Mutating an antibody Fv against a SAP domain-containing protein

The target, a SAP domain-containing protein from Negativicutes: MIIKEIRKFANEKGIVLPKKATKEVLIHTIQVAEGNNSCYATKKICYDHSCLWHEDCRKTFKNKKSHE

The starting Fv (heavy chain H:, light chain L:, each numbered sequentially): VH: QVQLQQSGGGLVQPGGSMKIFCAASGFMSSFKVMDWVRQSPEKGLEWVAEIEKDGDDFETYYAESVKGRFTITRDDSKSRMSLQMNSLRAEDTGIYYCSGDEGYDEYWGQGTTVTVSS VL: DIQLTQTPLSLPVSLGDQASISCRSSQSVFEYNGEAYLHWYLQKPGQSPKLLIYKNTNLASGVPDRFSGSGSGTDFTLKISSVEAEDLGVYFCSQLGSTITFGGGTKLEIK

Structure prediction before any mutation:
Amino acid sequence: MIIKEIRKFANEKGIVLPKKATKEVLIHTIQVAEGNNSCYATKKICYDHSCLWHEDCRKTFKNKKSHE
Amino acid sequence: QVQLQQSGGGLVQPGGSMKIFCAASGFMSSFKVMDWVRQSPEKGLEWVAEIEKDGDDFETYYAESVKGRFTITRDDSKSRMSLQMNSLRAEDTGIYYCSGDEGYDEYWGQGTTVTVSS
Amino acid sequence: DIQLTQTPLSLPVSLGDQASISCRSSQSVFEYNGEAYLHWYLQKPGQSPKLLIYKNTNLASGVPDRFSGSGSGTDFTLKISSVEAEDLGVYFCSQLGSTITFGGGTKLEIK
Repeated sequence: MIIKEIRKFANEKGIVLPKKATKEVLIHTIQVAEGNNSCYATKKICYDHSCLWHEDCRKTFKNKKSHE
Repeated sequence: QVQLQQSGGGLVQPGGSMKIFCAASGFMSSFKVMDWVRQSPEKGLEWVAEIEKDGDDFETYYAESVKGRFTITRDDSKSRMSLQMNSLRAEDTGIYYCSGDEGYDEYWGQGTTVTVSS
Repeated sequence: DIQLTQTPLSLPVSLGDQASISCRSSQSVFEYNGEAYLHWYLQKPGQSPKLLIYKNTNLASGVPDRFSGSGSGTDFTLKISSVEAEDLGVYFCSQLGSTITFGGGTKLEIK
């Protein structure tokens, strides 16, 4: 999911997102605003298949570890 | 060390158009975000426009005061960012700075003056 | 848009003095993971602004540790523990919400 789609999703729900923020910050802000856990890209394996971020979450987690 | 070098600017009549440029001495593709910020005695520092990397595309954002009149573009192959300014007004007068963000580092150009006056 | 009000407008100091600059926002500044999205800039005469502090408390590259930022919500402070000649100029706060806005500036100058 690209930043354009993330910002569009937030705008449609009236969720304010910051400028100059990482994708992780944007998605965590949405998760918190919707009363969900801010779990995006914090776990190697996620079993919540109803999560909008499921596929992107795994990819971003892997990329974070490879840059550490 | 990356340096941002600006060019363009000068005097233009109200209703006129102008294009200003920001060139990187290094690898511009490393900037996730680049901005235009203007400064005037009356309004101080004022954010104008931003261009943000989003995969292989760029997303653009504008201050309400310039939306529909200004267009930010970026060409990483030429290490150049530009701001096309149309339907210029006296209130658009100021020093225009470009900036670029790379990680937690932020680089600024030297500024170029745009004067909108009859 | 979030309006930022800086005080004082002008701050005359002697070299070696401690200096304190206030930035107050019209609404709470966006916060993530305990970090407010509020930056501090220094503009020296004839130069472009330069980032001093990002996200309230983090020193930008090459900025000496005599600079510090603090605050939360709507009230933020930049402190300089011992003013040096190279610190003179105009200080701006900036917030990064749905738009980017700047404070009106605080001029740090020699008495």

Every structure and binding outcome here was computed, and none was measured.

1. The first candidate, L:F30W with L:L96N, was predicted to bind more loosely than the starting design, which remained the current lead. L:F30 had rested against target P18, V25 and T29, and L:L96 against target K19 and K20. The variant could not be placed reliably, so crowding by the larger ring and loss of leucine's nonpolar surface were only possible explanations.

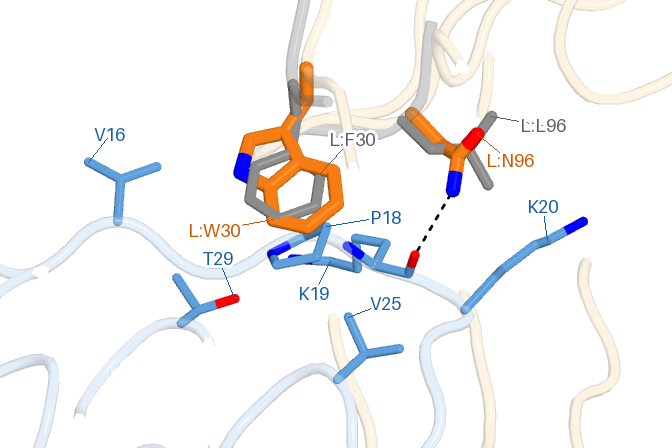
L:F30W and L:L96N, with old side chains gray and new ones orange, beside target P18, K19, K20, V25 and T29 in blue. Throughout, dashed lines are the polar contacts of just the one model drawn; the discussion ignores those that don't recur across predictions.

2. With H:Y104D and L:I100E, modelled affinity was lower than the current lead's. H:Y104 had made no lasting target contact, whereas L:I100 had lain against target K19. No dependable structure emerged, but adding acids to face a lysine-bearing loop was evidently not enough.

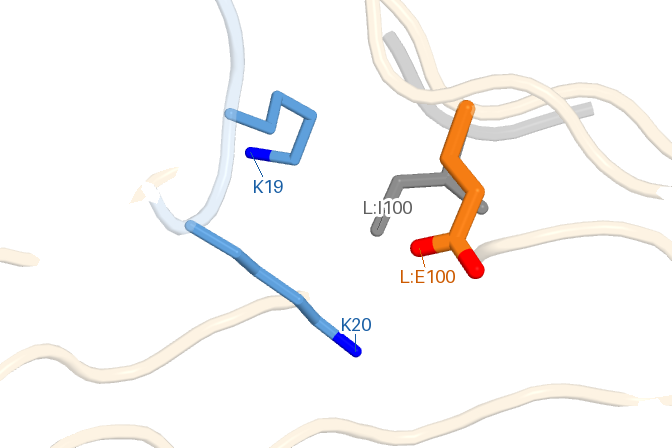
L:I100E beside target K19 and K20.

3. Carrying H:E50R and L:F30L, the binder was expected to attach far less firmly. H:E50 had grazed target K19 and K20, so arginine probably brought repelling charge near both lysines. Leucine also offered less surface than L:F30 to target P18, V25 and T29. Without a trustworthy pose, both reasons remained inferences.

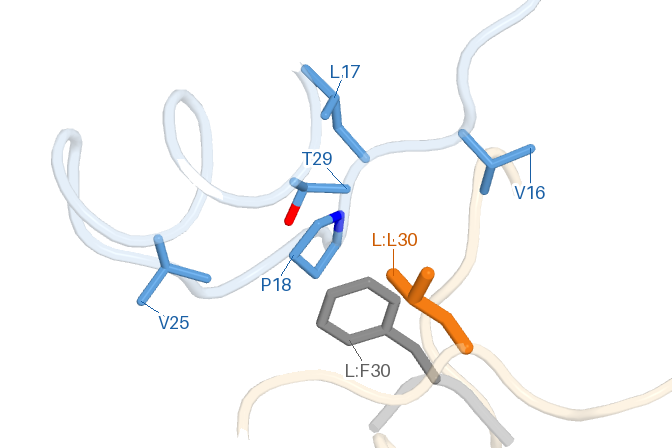
L:F30L near target P18, V25 and T29.

4. Pairing H:E50K with L:Y37T gave much looser predicted binding. Threonine removed the ring that had met target P18, and the new contacts were uncertain. Both positive replacements of H:E50 had now accompanied large losses, consistent with repulsion from target K19 and K20, although neither was tested alone.

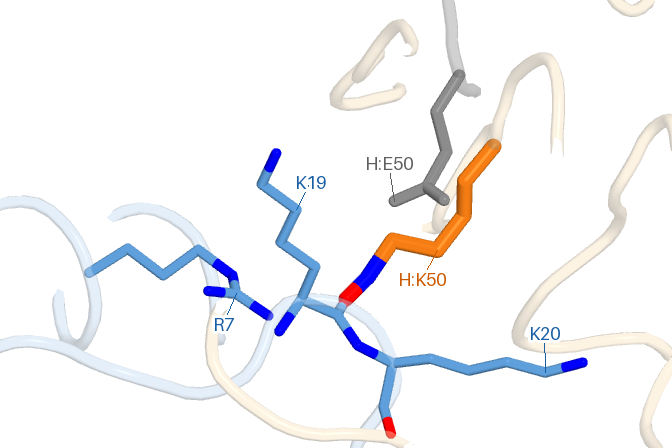
H:E50K with target R7, K19 and K20.

5. For the H:E59V and L:L38F candidate, computed affinity was higher, and it became the current lead. In CDR-H2, valine leaned on target K4 as glutamate had. Neither L:L38 nor L:F38 touched the target steadily, but neighboring L:Y37 gained contact with target A21. The phenylalanine may have adjusted CDR-L1 indirectly, though the two mutations' effects could not be separated.

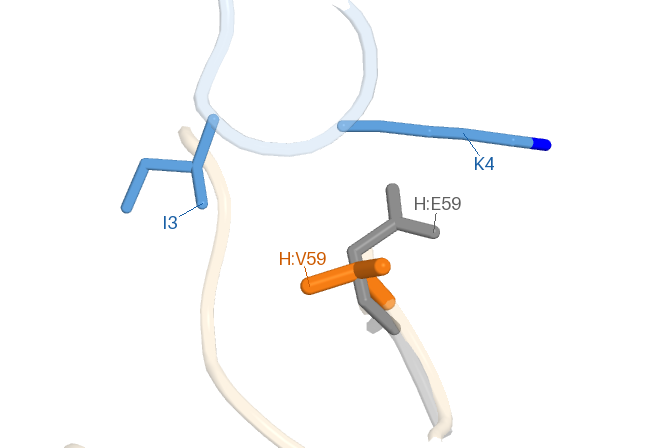
H:E59V beside target I3 and K4.

6. With H:V33Y, L:S98G and the reversion H:V59E, the binder was predicted to hold more firmly. H:Y33 kept valine's contact with target K20 and added a hydrogen bond to the backbone of target A21. L:G98 retained the bond from its backbone to target K19 and gained one to the backbone of target L17, perhaps because glycine let CDR-L3 bend more freely. L:L96 also gained a backbone bond to target K19.

   In exchange, H:D54 lost its contact with target I2 and its bond to target K4, and H:E106 lost its salt bridge to target K20. This candidate became the current lead, retaining L:L38F.

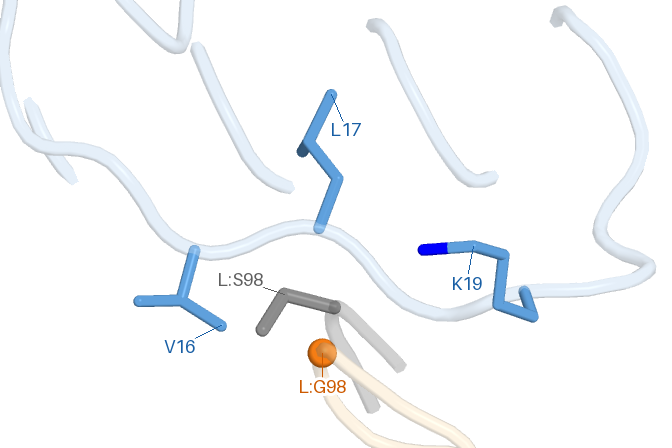
L:S98G alongside target V16, L17 and K19.

7. Combining L:Y37F and L:I100E loosened predicted binding. Phenylalanine still met target P18 and A21, and glutamate still lay against target K19. That lysine gained a salt bridge to H:E50 but lost its packing with H:Y61 and its bond to the L:G98 backbone. The new acid may have drawn it out of a favorable position, which would also fit candidate 2.

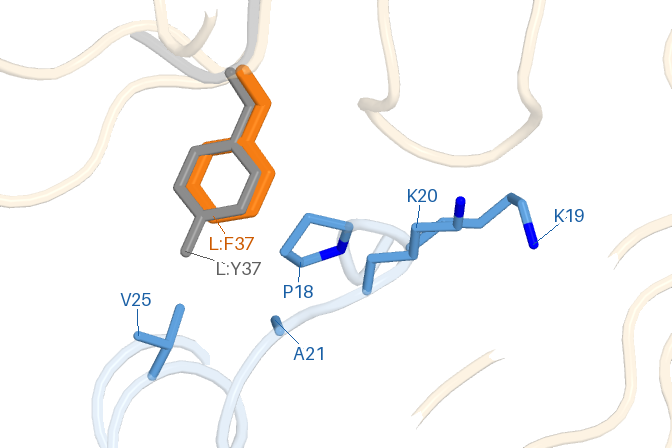
L:Y37F near target P18 and A21.

8. The H:Y33A and L:Y37H variant's modelled affinity was far lower. Alanine could reproduce neither tyrosine's broad contact with target K20 nor its bond to target A21, while histidine put a smaller, more polar ring where L:Y37 had met target P18 and A21. Poorer coverage of this loop was plausible, but the complex could not be modelled with confidence.

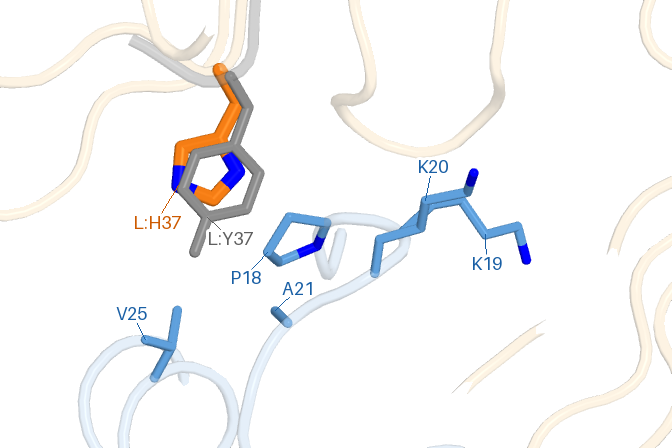
L:Y37H beside target P18, K19, K20 and A21.

9. Carrying H:E52R, L:Y37H and L:L96Q, the binder was expected to attach much less firmly. H:E52 had brushed target I3, R7 and A21, so the new arginine may have repelled R7. The light-chain mutations made residues lining target P18 through A21 more polar. No reliable pose was found, and no single mutation could be blamed.

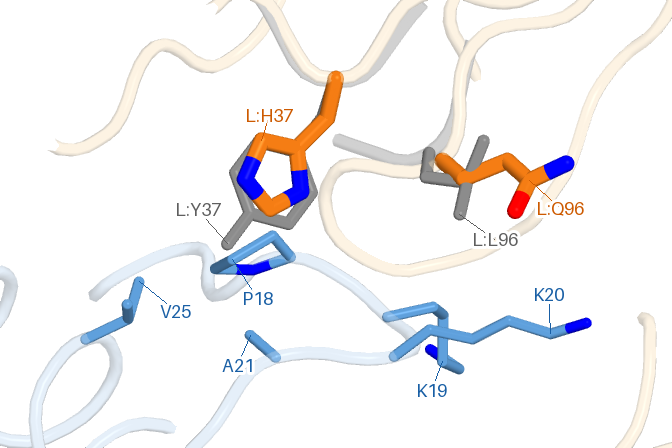
L:L96Q and L:Y37H, with the variant laid onto the earlier design's pose, near target P18, K19, K20 and A21.

10. H:D54L with L:L96I came out looser than the current lead in the prediction. H:L54 still touched target I3 but could not hydrogen-bond to its backbone as aspartate had. L:I96 stayed against target K19 and K20, while the backbone bond to K19 passed to L:G97. Although H:E50 gained a salt bridge to target K20, L:Y37 left target P18 and A21, and L:G98 lost its bond to target L17. Isoleucine, which branches close to the backbone, may have shifted CDR-L3.

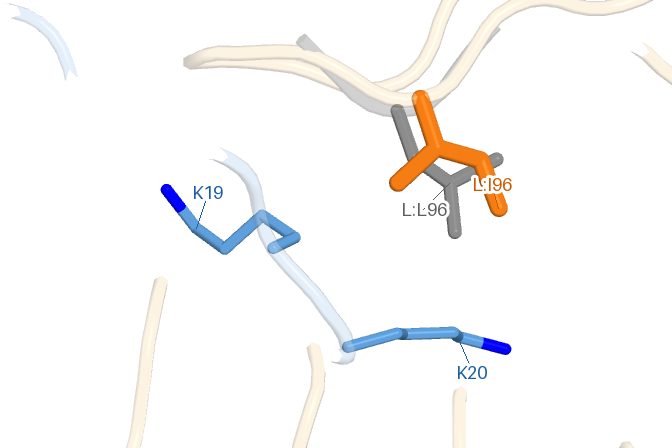
L:L96I beside target K19 and K20.

11. With H:Y33D and L:L96F, computed affinity was much lower. Phenylalanine preserved leucine's contacts with target K19 and K20. H:D33 reached K20 too, but the bond to target A21 disappeared, as did that between L:G98 and target L17. New salt bridges, from H:E50 to target K20 and H:E52 to target R7, apparently could not make up for these bonds to the target's backbone.

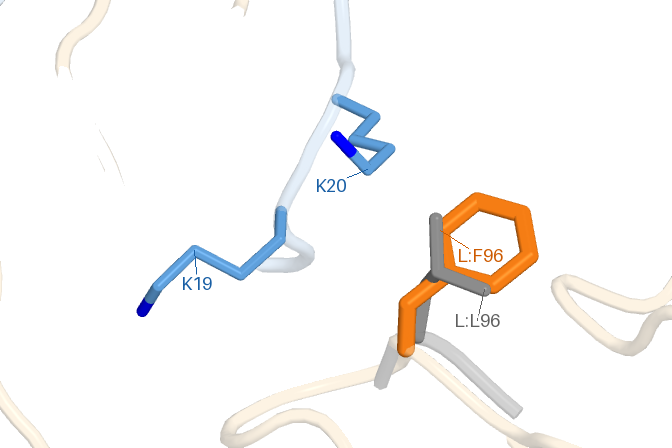
L:L96F with target K19 and K20.

12. Bearing H:E106Q and L:G97L, the binder was predicted to attach more firmly, and both mutations passed into the current lead. Glycine had only skimmed target L17 and P18, whereas leucine packed against target V16, L17 and P18. H:Q106, like the glutamate before it, hardly reached target K20. L:Y37 lost contact with target P18, and L:L96 its packing against target K19. Burial of the nonpolar stretch was the most visible explanation, though removing the charge in CDR-H3 may also have helped.

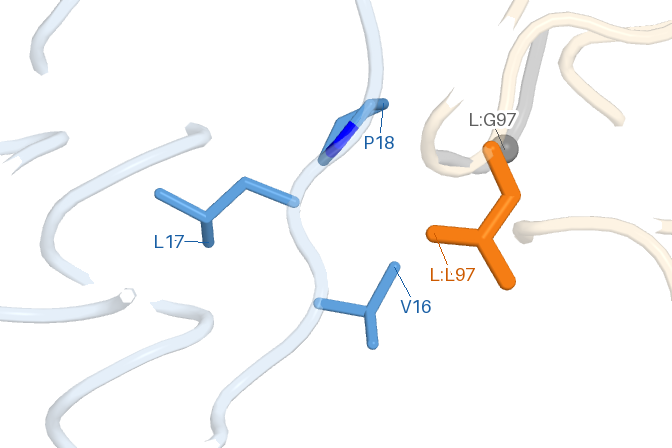
L:G97L alongside target V16, L17 and P18.

13. The pair H:D54K and L:Y32A gave far looser predicted binding. H:D54 had bonded to the backbone of target I3 at the start of a helix, where an acid generally suits the exposed amides better than lysine. Alanine removed a ring that had covered target V25 and H28 and hydrogen-bonded to the latter. Either loss could have mattered, and the variant's placement was uncertain.

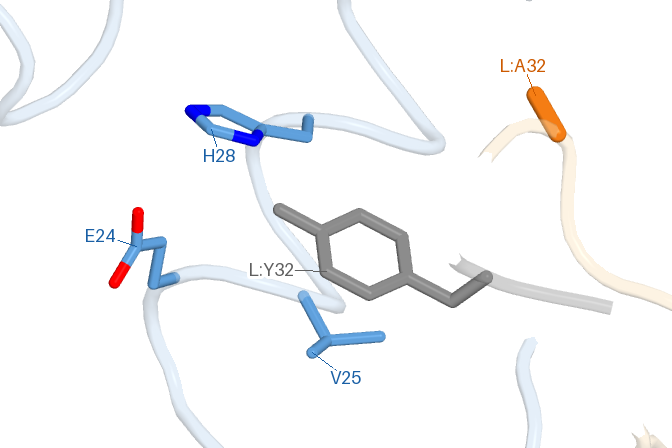
L:Y32A, with the variant laid onto the earlier design's pose, near target E24, V25 and H28.

14. For H:Y33Q, H:D101Y and L:G98E together, modelled affinity was far lower. Both new heavy-chain residues still touched target K20, but the bond from H:Y33 to target A21 and the salt bridge from H:D101 to K20 were gone, and H:E50 bridged to that lysine instead. L:E98 kept glycine's backbone bonds and reached target V16, while L:L97 left target P18. The lost polar interactions seemed the likeliest cause.

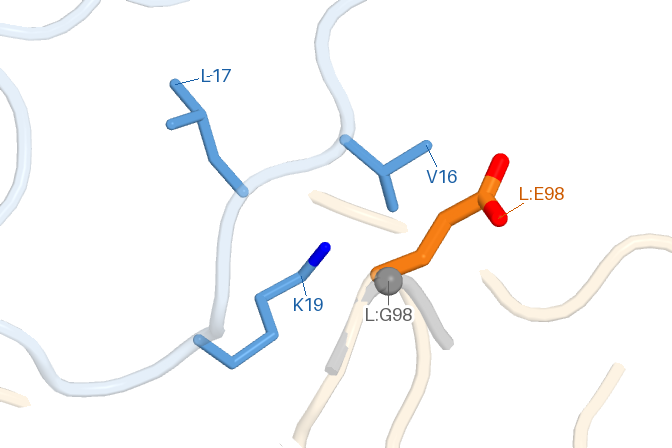
L:G98E near target V16, L17 and K19.

15. Carrying H:E59D and L:I100W, the binder was expected to attach about as firmly as the current lead, which was kept. H:D59 added a bond to the backbone of target K4, and L:W100 lay against target K20 instead of K19. H:E50 gained salt bridges to both lysines, but H:Y61 lost its bond to target R7 and contact with K19, and H:D101 its packing against K20. Gains and losses appeared to cancel.

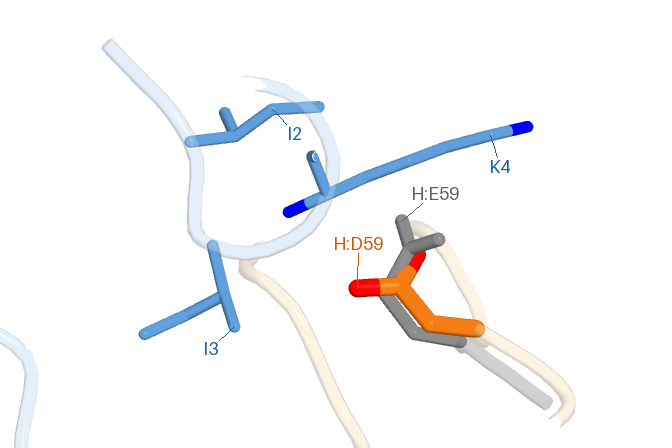
H:E59D beside target I2, I3 and K4.

16. Together, L:F30L and L:Y32D loosened predicted binding. Aspartate retained tyrosine's contacts with target V25 and H28, including the hydrogen bond. L:L30 reached target P18 but no longer V25 or T29, and L:Y37 lost target A21. The smaller side chains probably covered the target helix less completely.

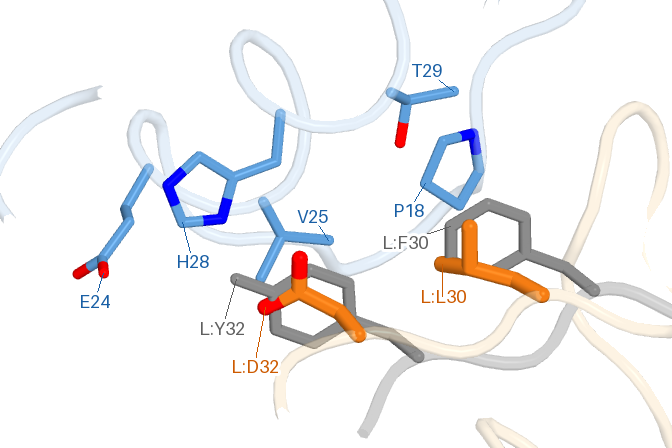
L:Y32D and L:F30L with target P18, V25, H28 and T29.

17. The L:Y32L and L:G98M variant's computed affinity was much lower. L:L32 met target T29 and V32 instead of V25 and H28, giving up the hydrogen bond. L:M98 touched target V16 but lost the backbone bonds to target L17 and K19, and that lysine traded H:Y61 for contacts with H:E50 and L:L96. Since L:E98 had kept those bonds, merely adding a side chain there did not explain their loss.

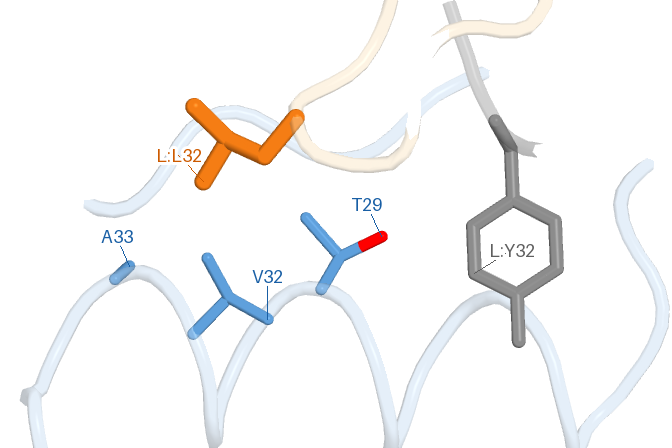
L:Y32L, with the old binder laid onto the new pose, near target T29, V32 and A33.

18. With L:Y32N and L:L96I, the binder was predicted to hold far less firmly. Asparagine touched target V32 in place of V25 and H28, and L:I96 kept its backbone bond but packed against target K19 instead of K20. L:Y37 regained target P18, yet the unchanged L:F30 lost target P18, V25 and T29, suggesting that CDR-L1 had slipped along the helix.

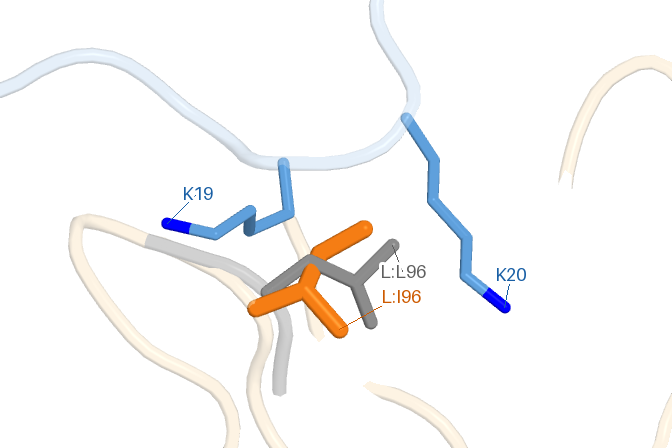
L:L96I near target K19 and K20.

The best design was candidate 12, predicted to bind far more tightly than the start, with a confidently modelled interface. It carried H:V33Y, H:E106Q, L:L38F, L:G97L and L:S98G.

Its sequence: VH: QVQLQQSGGGLVQPGGSMKIFCAASGFMSSFKYMDWVRQSPEKGLEWVAEIEKDGDDFETYYAESVKGRFTITRDDSKSRMSLQMNSLRAEDTGIYYCSGDEGYDQYWGQGTTVTVSS VL: DIQLTQTPLSLPVSLGDQASISCRSSQSVFEYNGEAYFHWYLQKPGQSPKLLIYKNTNLASGVPDRFSGSGSGTDFTLKISSVEAEDLGVYFCSQLLGTITFGGGTKLEIK

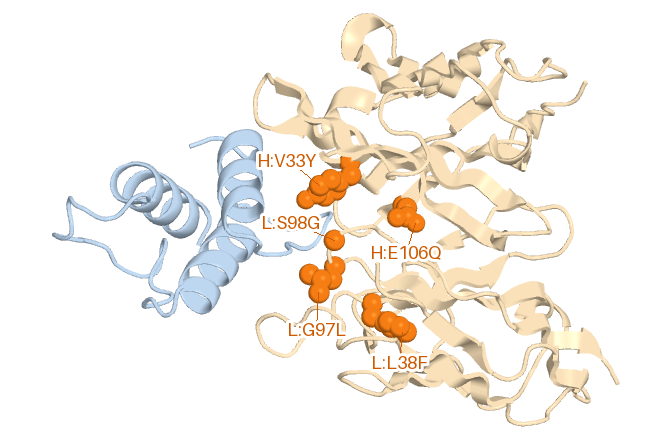
The whole final complex, with the target pale blue, the binder pale orange and side chains that differ from the start as orange spheres.

Because mutations always came in groups, the preferences of individual positions remained inferences. The predictions favored a binder that enclosed the target loop from V16 to A21. Target K20 was held by the acids H:D35 and H:D101, with H:E50 and L:L96 alongside, while H:Y33 covered it and bonded to the backbone of A21. Target K19 lay against the aromatic or aliphatic side chains of H:W47, H:Y61 and L:I100. In CDR-L3, nonpolar L:L97 covered target V16 to P18, flanked by backbone hydrogen bonds from L:L96 and the flexible L:G98.

On either side of that loop, the predictions favored aromatic L:F30 and L:Y32 against the target helix bearing V25, H28 and T29, and hydrogen-bonding H:D54 and H:Y61 at target I3 and R7. H:E59 appeared more tolerant of replacement. They disfavored candidates that put positive charge at H:E50, H:E52 or H:D54, shrank H:Y33 or the CDR-L1 aromatics, or replaced L:L96. Extra salt bridges did not improve predicted binding when close packing or backbone hydrogen bonds were lost in exchange.